Nanobody mutants against a Hymenobacter DUF2493 domain-containing protein

Target, the DUF2493 domain-containing protein from Hymenobacter: MKLAVIGSRQAATEAHYQQLARELDALAAARPITLIISGGAVGPDTHCVRYAKARGIPIQIHHPDYQSHGRAAPLVRNQLIINEAEACFALWDGVSKGTGHALRLARKRGLHLIIVVPLP

Starting nanobody, numbered sequentially along the chain: QWQLVESGGGLVQAGGSLRLSCTASGFTSEILIMGWYRQTAGNEREWVALINSIDETAYADSVKGRFTISRDNAKNTVYLQMNSLKPEDTAVYYCTALVRLGRRGYHGTYWGQGTPVTVSS

The predicted pose of the binder on its target:
């Protein structure tokens, strides 16, 4: 499955990486991950790049393009991520707005698998 | 040959309304997002509104509650209904389309010529 990985920027520690890696390994055991799609931000977006390299999974990164889109750049980037995804995984504090927006897009697009893991 | 054609701009008094239209034609790939940006003299283009293929919308804070973006899938057209217009809304309004380019993850952003809107006090 093509998996979008999103989450709160504060989820940037090694412990958060290990948590993300455990969750993604469990998910992959149930349904193989064929592509990881990242927004390139600090936190889970960066952690999933490291995870994908460690597991030999292809990576697609959508960085925000502020030159082209100005203040809309994060919104456009989230749309590109969710448009390519079949499933979405979030490591989320429950309050960060960028991750909240991406989750709303995933739900409205009707992704069949949306996993939200709270930060400890 | 792709085209983005804006219409509906003009002169309006403060408190008035205008409806902008933008028709996309000649694109051979999926249009992912359409929207509106505006530019005043001496400034960068600023985002106004976006709409995607599942009718999800987003607005800049400066226009929320006053502007509404919508689209007509049958005509491949987006609209910007601008109500309660203020002099600071005076700008050239540009239609934009974000289009899939056929490769995974690749996309292009396309711009219309712009339609001027002047709001007089």
């Amino acid at each position: 499955m093509k998996l979008a990985v999103i989450g709160s920027r504060q989820a940037a520690t090694e412990a958060h990486y290990q948590q993300l890696a455990r969750e993604l390994d469990a998910l992959a055991a149930a349904r193989p991950i064929t592509l990881i799609i990242s927004g390139g931000a600090v936190g889970p977006d960066t952690h999933c790049v490291r995870y994908a390299k460690a597991r030999g999974i292809p990576i697609q990164i959508h960085h925000p393009d502020y030159q082209s889109h100005g203040r809309a750049a994060p919104l456009v980037r989230n749309q590109l991520i969710i448009n390519e995804a079949e499933a979405c995984f979030a490591l989320w504090d429950g309050v960060s707005k960028g991750t909240g927006h991406a989750l709303r897009l995933a739900r409205k697009r009707g992704l069949h698998l949306i996993i939200v893991v709270p930060l400890p | 040959q792709w085209q983005l054609v804006e219409s509906g701009g003009g002169l309006v008094q403060a408190g008035g309304s205008l409806r902008l239209s933008c028709t996309a034609s000649g694109f051979t790939s999926e249009i992912l997002i359409m929207g509106w940006y505006r530019q005043t003299a001496g400034n960068e283009r600023e985002w106004v509104a976006l709409i995607n293929s599942i009718d999800e919308t987003a607005y800049a804070d400066s226009v929320k509650g006053r502007f509404t973006i919508s689209r007509d899938n049958a005509k491949n057209t987006v609209y910007l209904q601008m109500n309660s217009l203020k002099p600071e809304d005076t700008a050239v309004y540009y239609c934009t389309a974000l289009v899939r380019l056929g490769r995974r993850g690749y996309h292009g952003t396309y711009w219309g010529q712009g339609t001027p809107v002047t709001v007089s006090s």

All structures and effects on binding are computed estimates, and none has been checked by experiment.

If A58->L is tested, it is expected to come out behind the running best, here the starting design. Binder A58, in CDR2, only grazes target L75, and with leucine the nanobody cannot be placed reliably. The larger side chain may lack room.

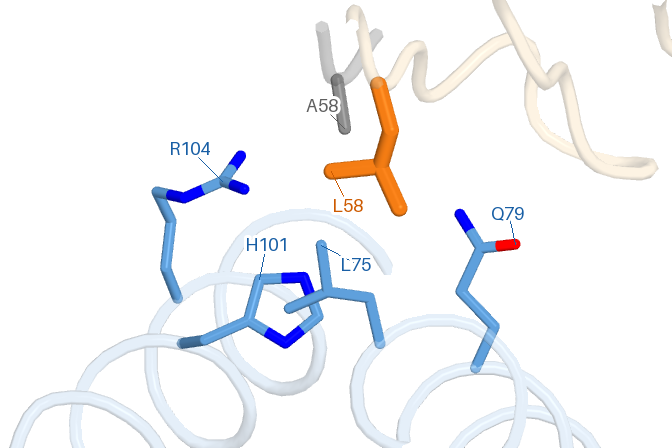
A58->L with target L75, Q79, H101 and R104, showing the old side chain in gray, the new one in orange and target residues in blue. The close-ups each come from a single predicted structure, whose polar contacts are dashed; the text follows the consensus of the predictions, so the two can differ.

Predicted binding after D55->Y + G105->F + H107->D: reduced, tentatively. Beforehand, binder D55 in CDR2 brushes target K108, while in CDR3, G105 skims target Q60, H62 and E84, and H107 rests on target L80. The mutant has no dependable pose. Added aromatic bulk or a carboxylate beside leucine could be responsible, but the effects cannot be separated.

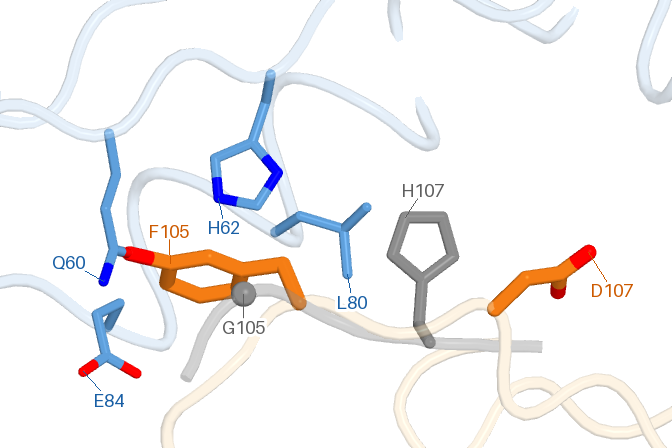
G105->F + H107->D with target Q60, H62, L80 and E84.

The E30->D + N52->D + T109->E mutant is predicted to bind less tightly than the running best. Binder E30 in CDR1 starts with no lasting contact, N52 in CDR2 lies against target Q79 and hydrogen-bonds to it, and T109 in CDR3 just reaches target H69. The mutant's placement is too uncertain for contacts to explain the decline.

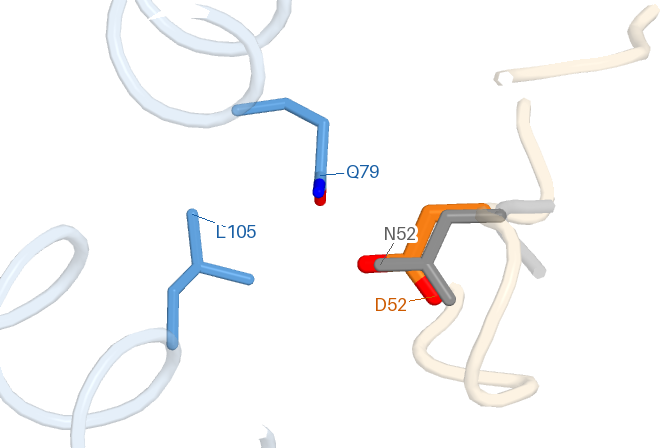
N52->D with target Q79 and L105, the mutant overlaid on the earlier design's pose.

Per the model, N52->D alone probably enhances recognition of the target. The pose shifts, and binder D52 hydrogen-bonds to target H101 in place of Q79, plausibly because a carboxylate is a good acceptor for histidine. Binder L32 now meets target Q79, and framework W47 meets target H69. Framework Y37 leaves target H69 and bonds to the backbone of target S68, while binder R100 loses its salt bridge to target E84. The previous decline therefore seems to involve E30->D, T109->E or both. N52->D is carried forward.

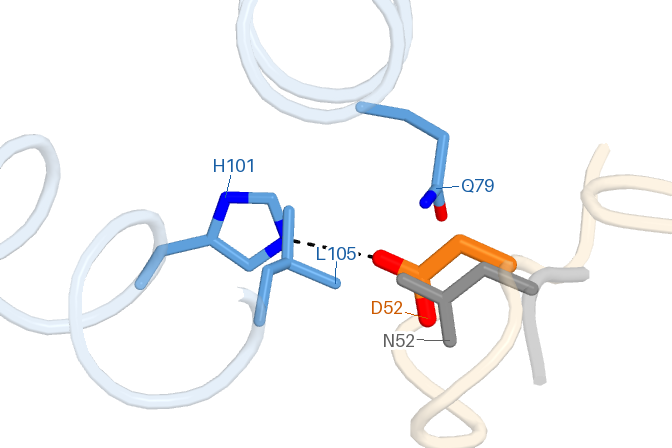
N52->D with target Q79, H101 and L105, the old binder overlaid on the new pose.

If T57->I + H107->S is tested, it is expected to come out ahead of the running best. Binder position 57, in CDR2, grazes target L75 either way. Serine at 107 exchanges histidine's packing against target L80 for light contact with target L80 and N83. Elsewhere, binder L32 trades packing for a backbone hydrogen bond to target Q79, binder D52 also bonds to that glutamine, and the binder Y106 backbone bonds to target N83. This polar network may explain the gain, though neither mutation is isolated. Both are kept.

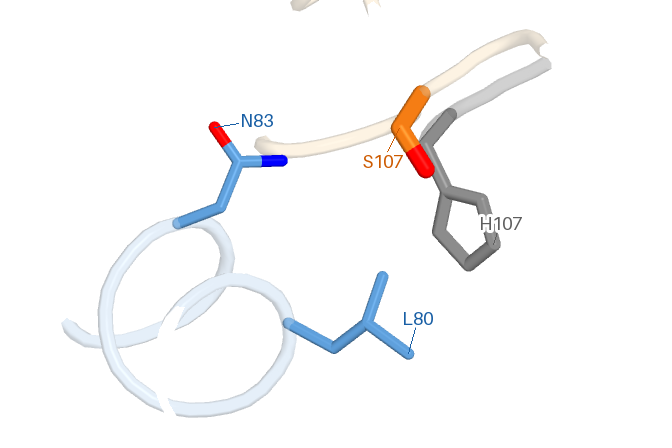
H107->S with target L80 and N83.

Predicted binding after L98->I: sharply reduced, tentatively. Binder L98 in CDR3 sits against target L80, and the isoleucine mutant yields no trustworthy pose. The two residues match in size and are both hydrophobic, so branching closer to the backbone may be what spoils the fit.

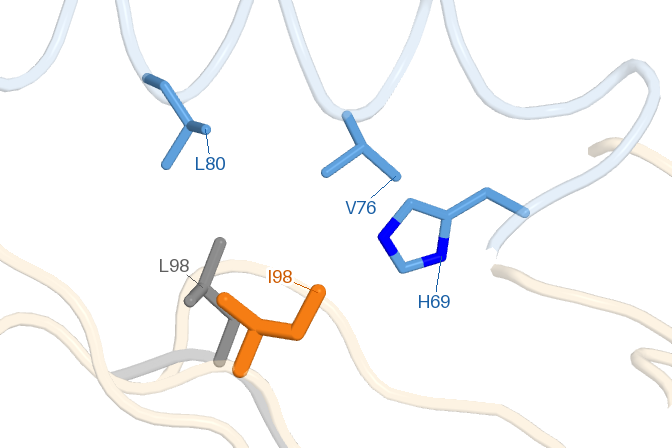
L98->I with target H69, V76 and L80.

The I33->F + I54->V + G105->H mutant is predicted to bind less tightly than the running best. In CDR1, F33 keeps target V76 but loses Q79. In CDR2, the shorter V54 keeps target R104, L105 and K108 but no longer reaches H101. Binder H105 retains the backbone hydrogen bond to target N83, adds a bond to that residue's backbone and touches target E84. The lost packing may outweigh these additions.

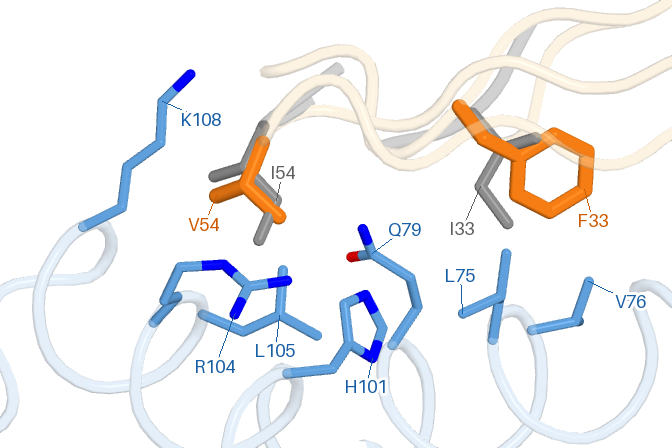
I54->V + I33->F with target L75, V76, Q79, H101, R104, L105 and K108.

Per the model, L32->F + L50->I + Y106->F probably impairs recognition. F32 in CDR1 lies against target Q79 and N83 but lacks leucine's backbone bond to the glutamine. I50 in CDR2 adds target L75 to its contact with A72, and F106 in CDR3 loses the backbone bond to target N83. Binder L98 gains packing with target Q79, and binder S107 a bond to target N83. However, the links from binder E30, Y37 and D52 to target R109, S68 and Q79, respectively, disappear. Extra packing seems a poor exchange for these polar contacts.

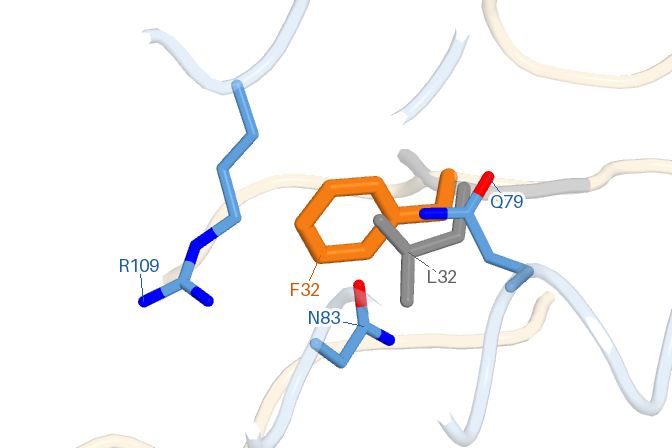
L32->F with target Q79, N83 and R109.

If S53->N + Y106->D + S107->H is tested, it is expected to come out far ahead of the running best. N53 in CDR2 keeps serine's hydrogen bond to target Q79 but drops the backbone bond to target K108. Binder D106 preserves the backbone bond to target N83, and the restored H107 again leans on target L80. That packing may help, as may an acidic residue near a partly basic surface, but the contacts do not explain so large a gain. All three mutations are carried forward.

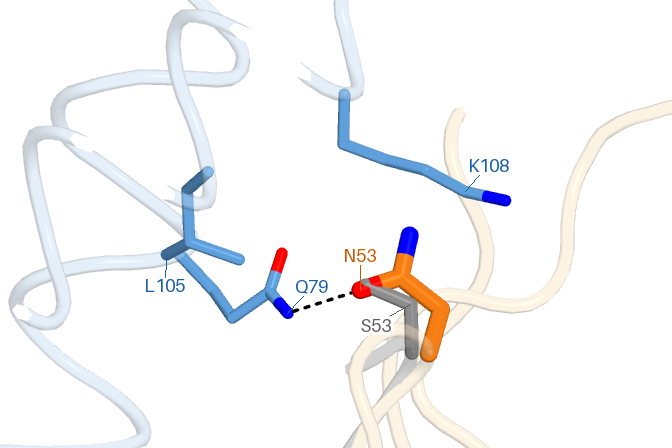
S53->N with target Q79, L105 and K108.

Predicted binding after D52->S: greatly reduced, tentatively. Binder D52 lies against target L75 and hydrogen-bonds to target Q79 and H101, whereas serine only brushes the first two. Binder I54 also loses contact with target H101. Serine is probably too short to bridge the glutamine and histidine as the carboxylate does.

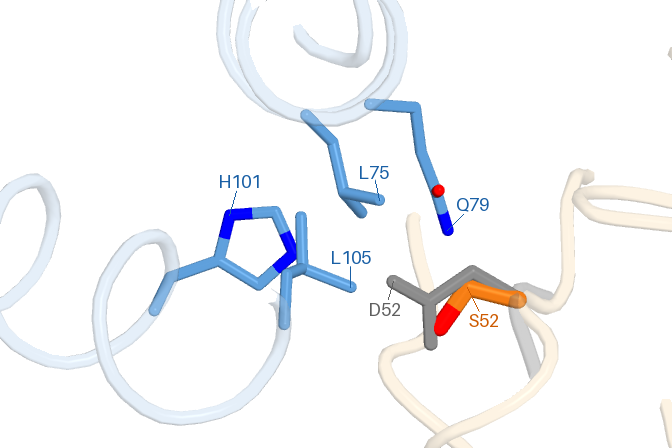
D52->S with target L75, Q79, H101 and L105.

The Y59->D mutant is predicted to bind about as well as the running best. At this CDR2 position, a glancing contact with target R71 becomes a hydrogen bond from the binder backbone, while binder D52 loses its packing against target L75. The changes may offset each other, and the mutation is not kept.

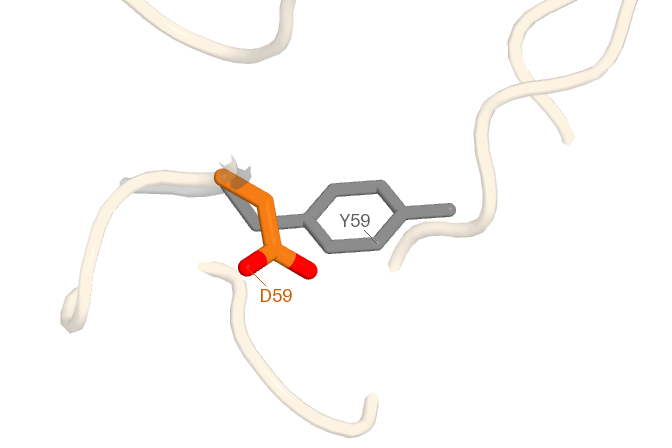
Y59->D, with no target residue near enough to draw.

Per the model, I33->Q + G105->L + D106->N probably impairs recognition severely. Binder I33 covers target L75, V76 and Q79, while glutamine holds only the valine. Binder L105 loses glycine's backbone bond to target N83, although N106 keeps its own. Binder E30 also loses its salt bridge to target R109, and binder D52 its contacts with target L75 and Q79. A polar residue on a hydrophobic patch, a less flexible loop and the lost charge are all possible causes.

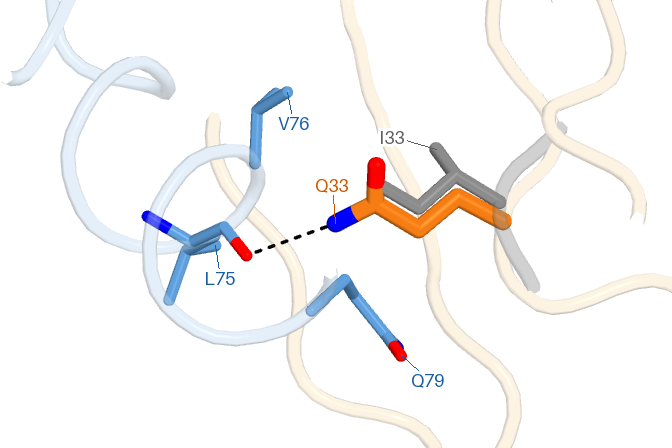
I33->Q with target L75, V76 and Q79.

If E56->L + R100->Y is tested, it is expected to come out far behind the running best. L56 in CDR2 still touches target L75 and H101 but cannot form glutamate's salt bridge to target R104. Y100 in CDR3 stays against target N83 and bonded to its backbone, but lacks arginine's bond to its side chain. The backbones of binder G105 and D106 release that asparagine too. These losses apparently outweigh both the removal of a positive charge near target R109 and new packing of binder L32 and N53 against target Q79 and K108, respectively.

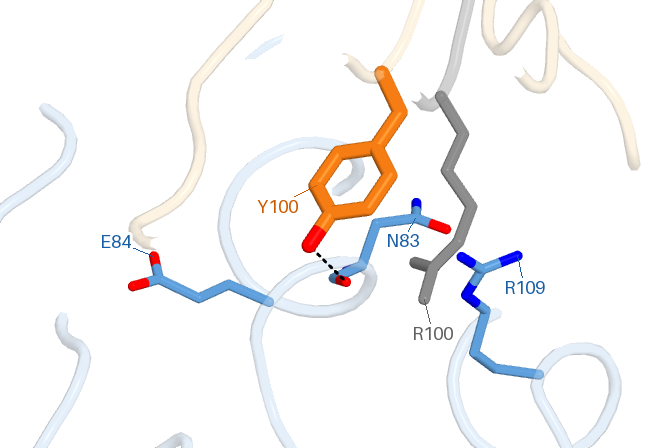
R100->Y with target N83, E84 and R109.

Predicted binding after L50->K + G105->H + H107->F: much reduced, tentatively. Binder L50 touches target A72, and lysine extends to target H69 and V76 as well, perhaps burying an unpaired charge. Binder H105 trades the backbone bond to target N83 for contact with target E84, and F107 spreads from target L80 onto N83. Also lost are the binder E30 salt bridge to target R109, the binder L32 backbone bond to target Q79 and the binder R100 bond to the target N83 backbone. No single mutation can be blamed.

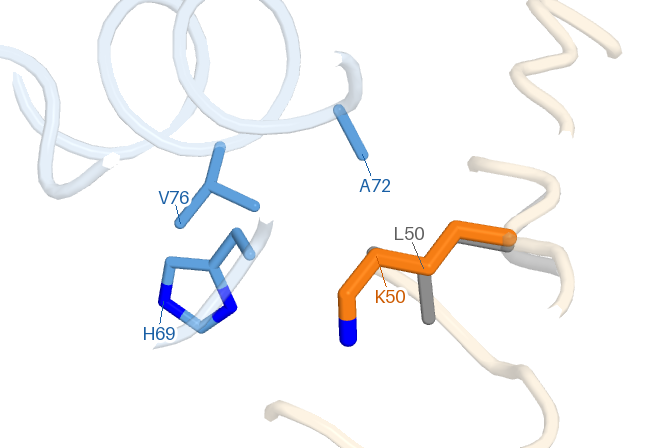
L50->K with target H69, A72 and V76.

The L32->S mutant is predicted to bind less tightly than the running best. Serine keeps the backbone bond to target Q79, settles against that residue, and replaces leucine's packing against target N83 with a hydrogen bond. Meanwhile, binder R100, G105 and D106 each lose a bond to target N83. The hydroxyl may compete for this asparagine, or leucine may help position it for CDR3.

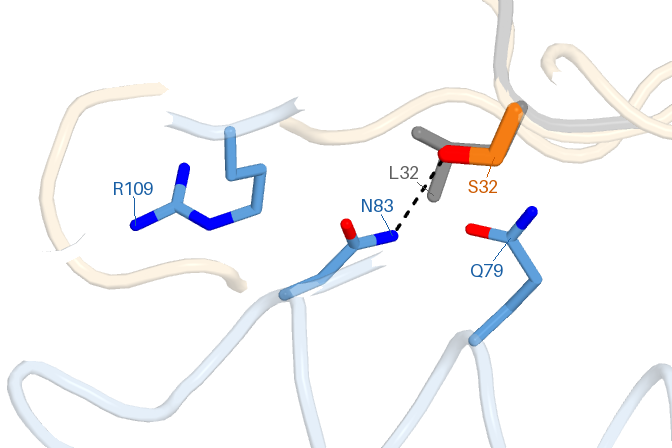
L32->S with target Q79, N83 and R109.

The best design overall carries N52->D + S53->N + T57->I + Y106->D and is predicted to bind far better than the start: QWQLVESGGGLVQAGGSLRLSCTASGFTSEILIMGWYRQTAGNEREWVALIDNIDEIAYADSVKGRFTISRDNAKNTVYLQMNSLKPEDTAVYYCTALVRLGRRGDHGTYWGQGTPVTVSS

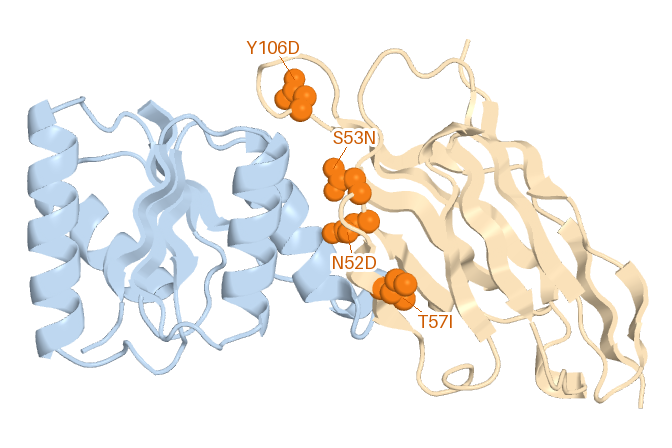
The whole final complex, with the target pale blue, the binder pale orange and side chains that differ from the start as orange spheres.

The predictions favor a binder that surrounds target Q79 and N83 with hydrogen bonds. The clearest preference is aspartate at binder 52, which bridges target Q79 and H101 and outperforms asparagine and serine. Binder N53 and the L32 backbone also hold target Q79, while binder R100 and the G105 and D106 backbones hold target N83. Acidic binder E30, E56 and D61 pair with target R109, R104 and R71, and framework Y37 and W47 cover target S68 to A72, though none of these five binder residues is varied alone.

For packing, the predictions favor leucine at binder 32 and 98 and a small alanine at 58. Combined mutants suggest, less firmly, keeping binder I33 on target L75 and V76, L50 on target A72, I54 along the target helix from H101 to K108, and H107 on target L80. In the binder, the predictions argue against serine at 32 or 52, isoleucine at 98, leucine at 58 and, tentatively, bulk at 105. Added contact generally fares poorly when it costs the hydrogen bonds around target Q79 and N83.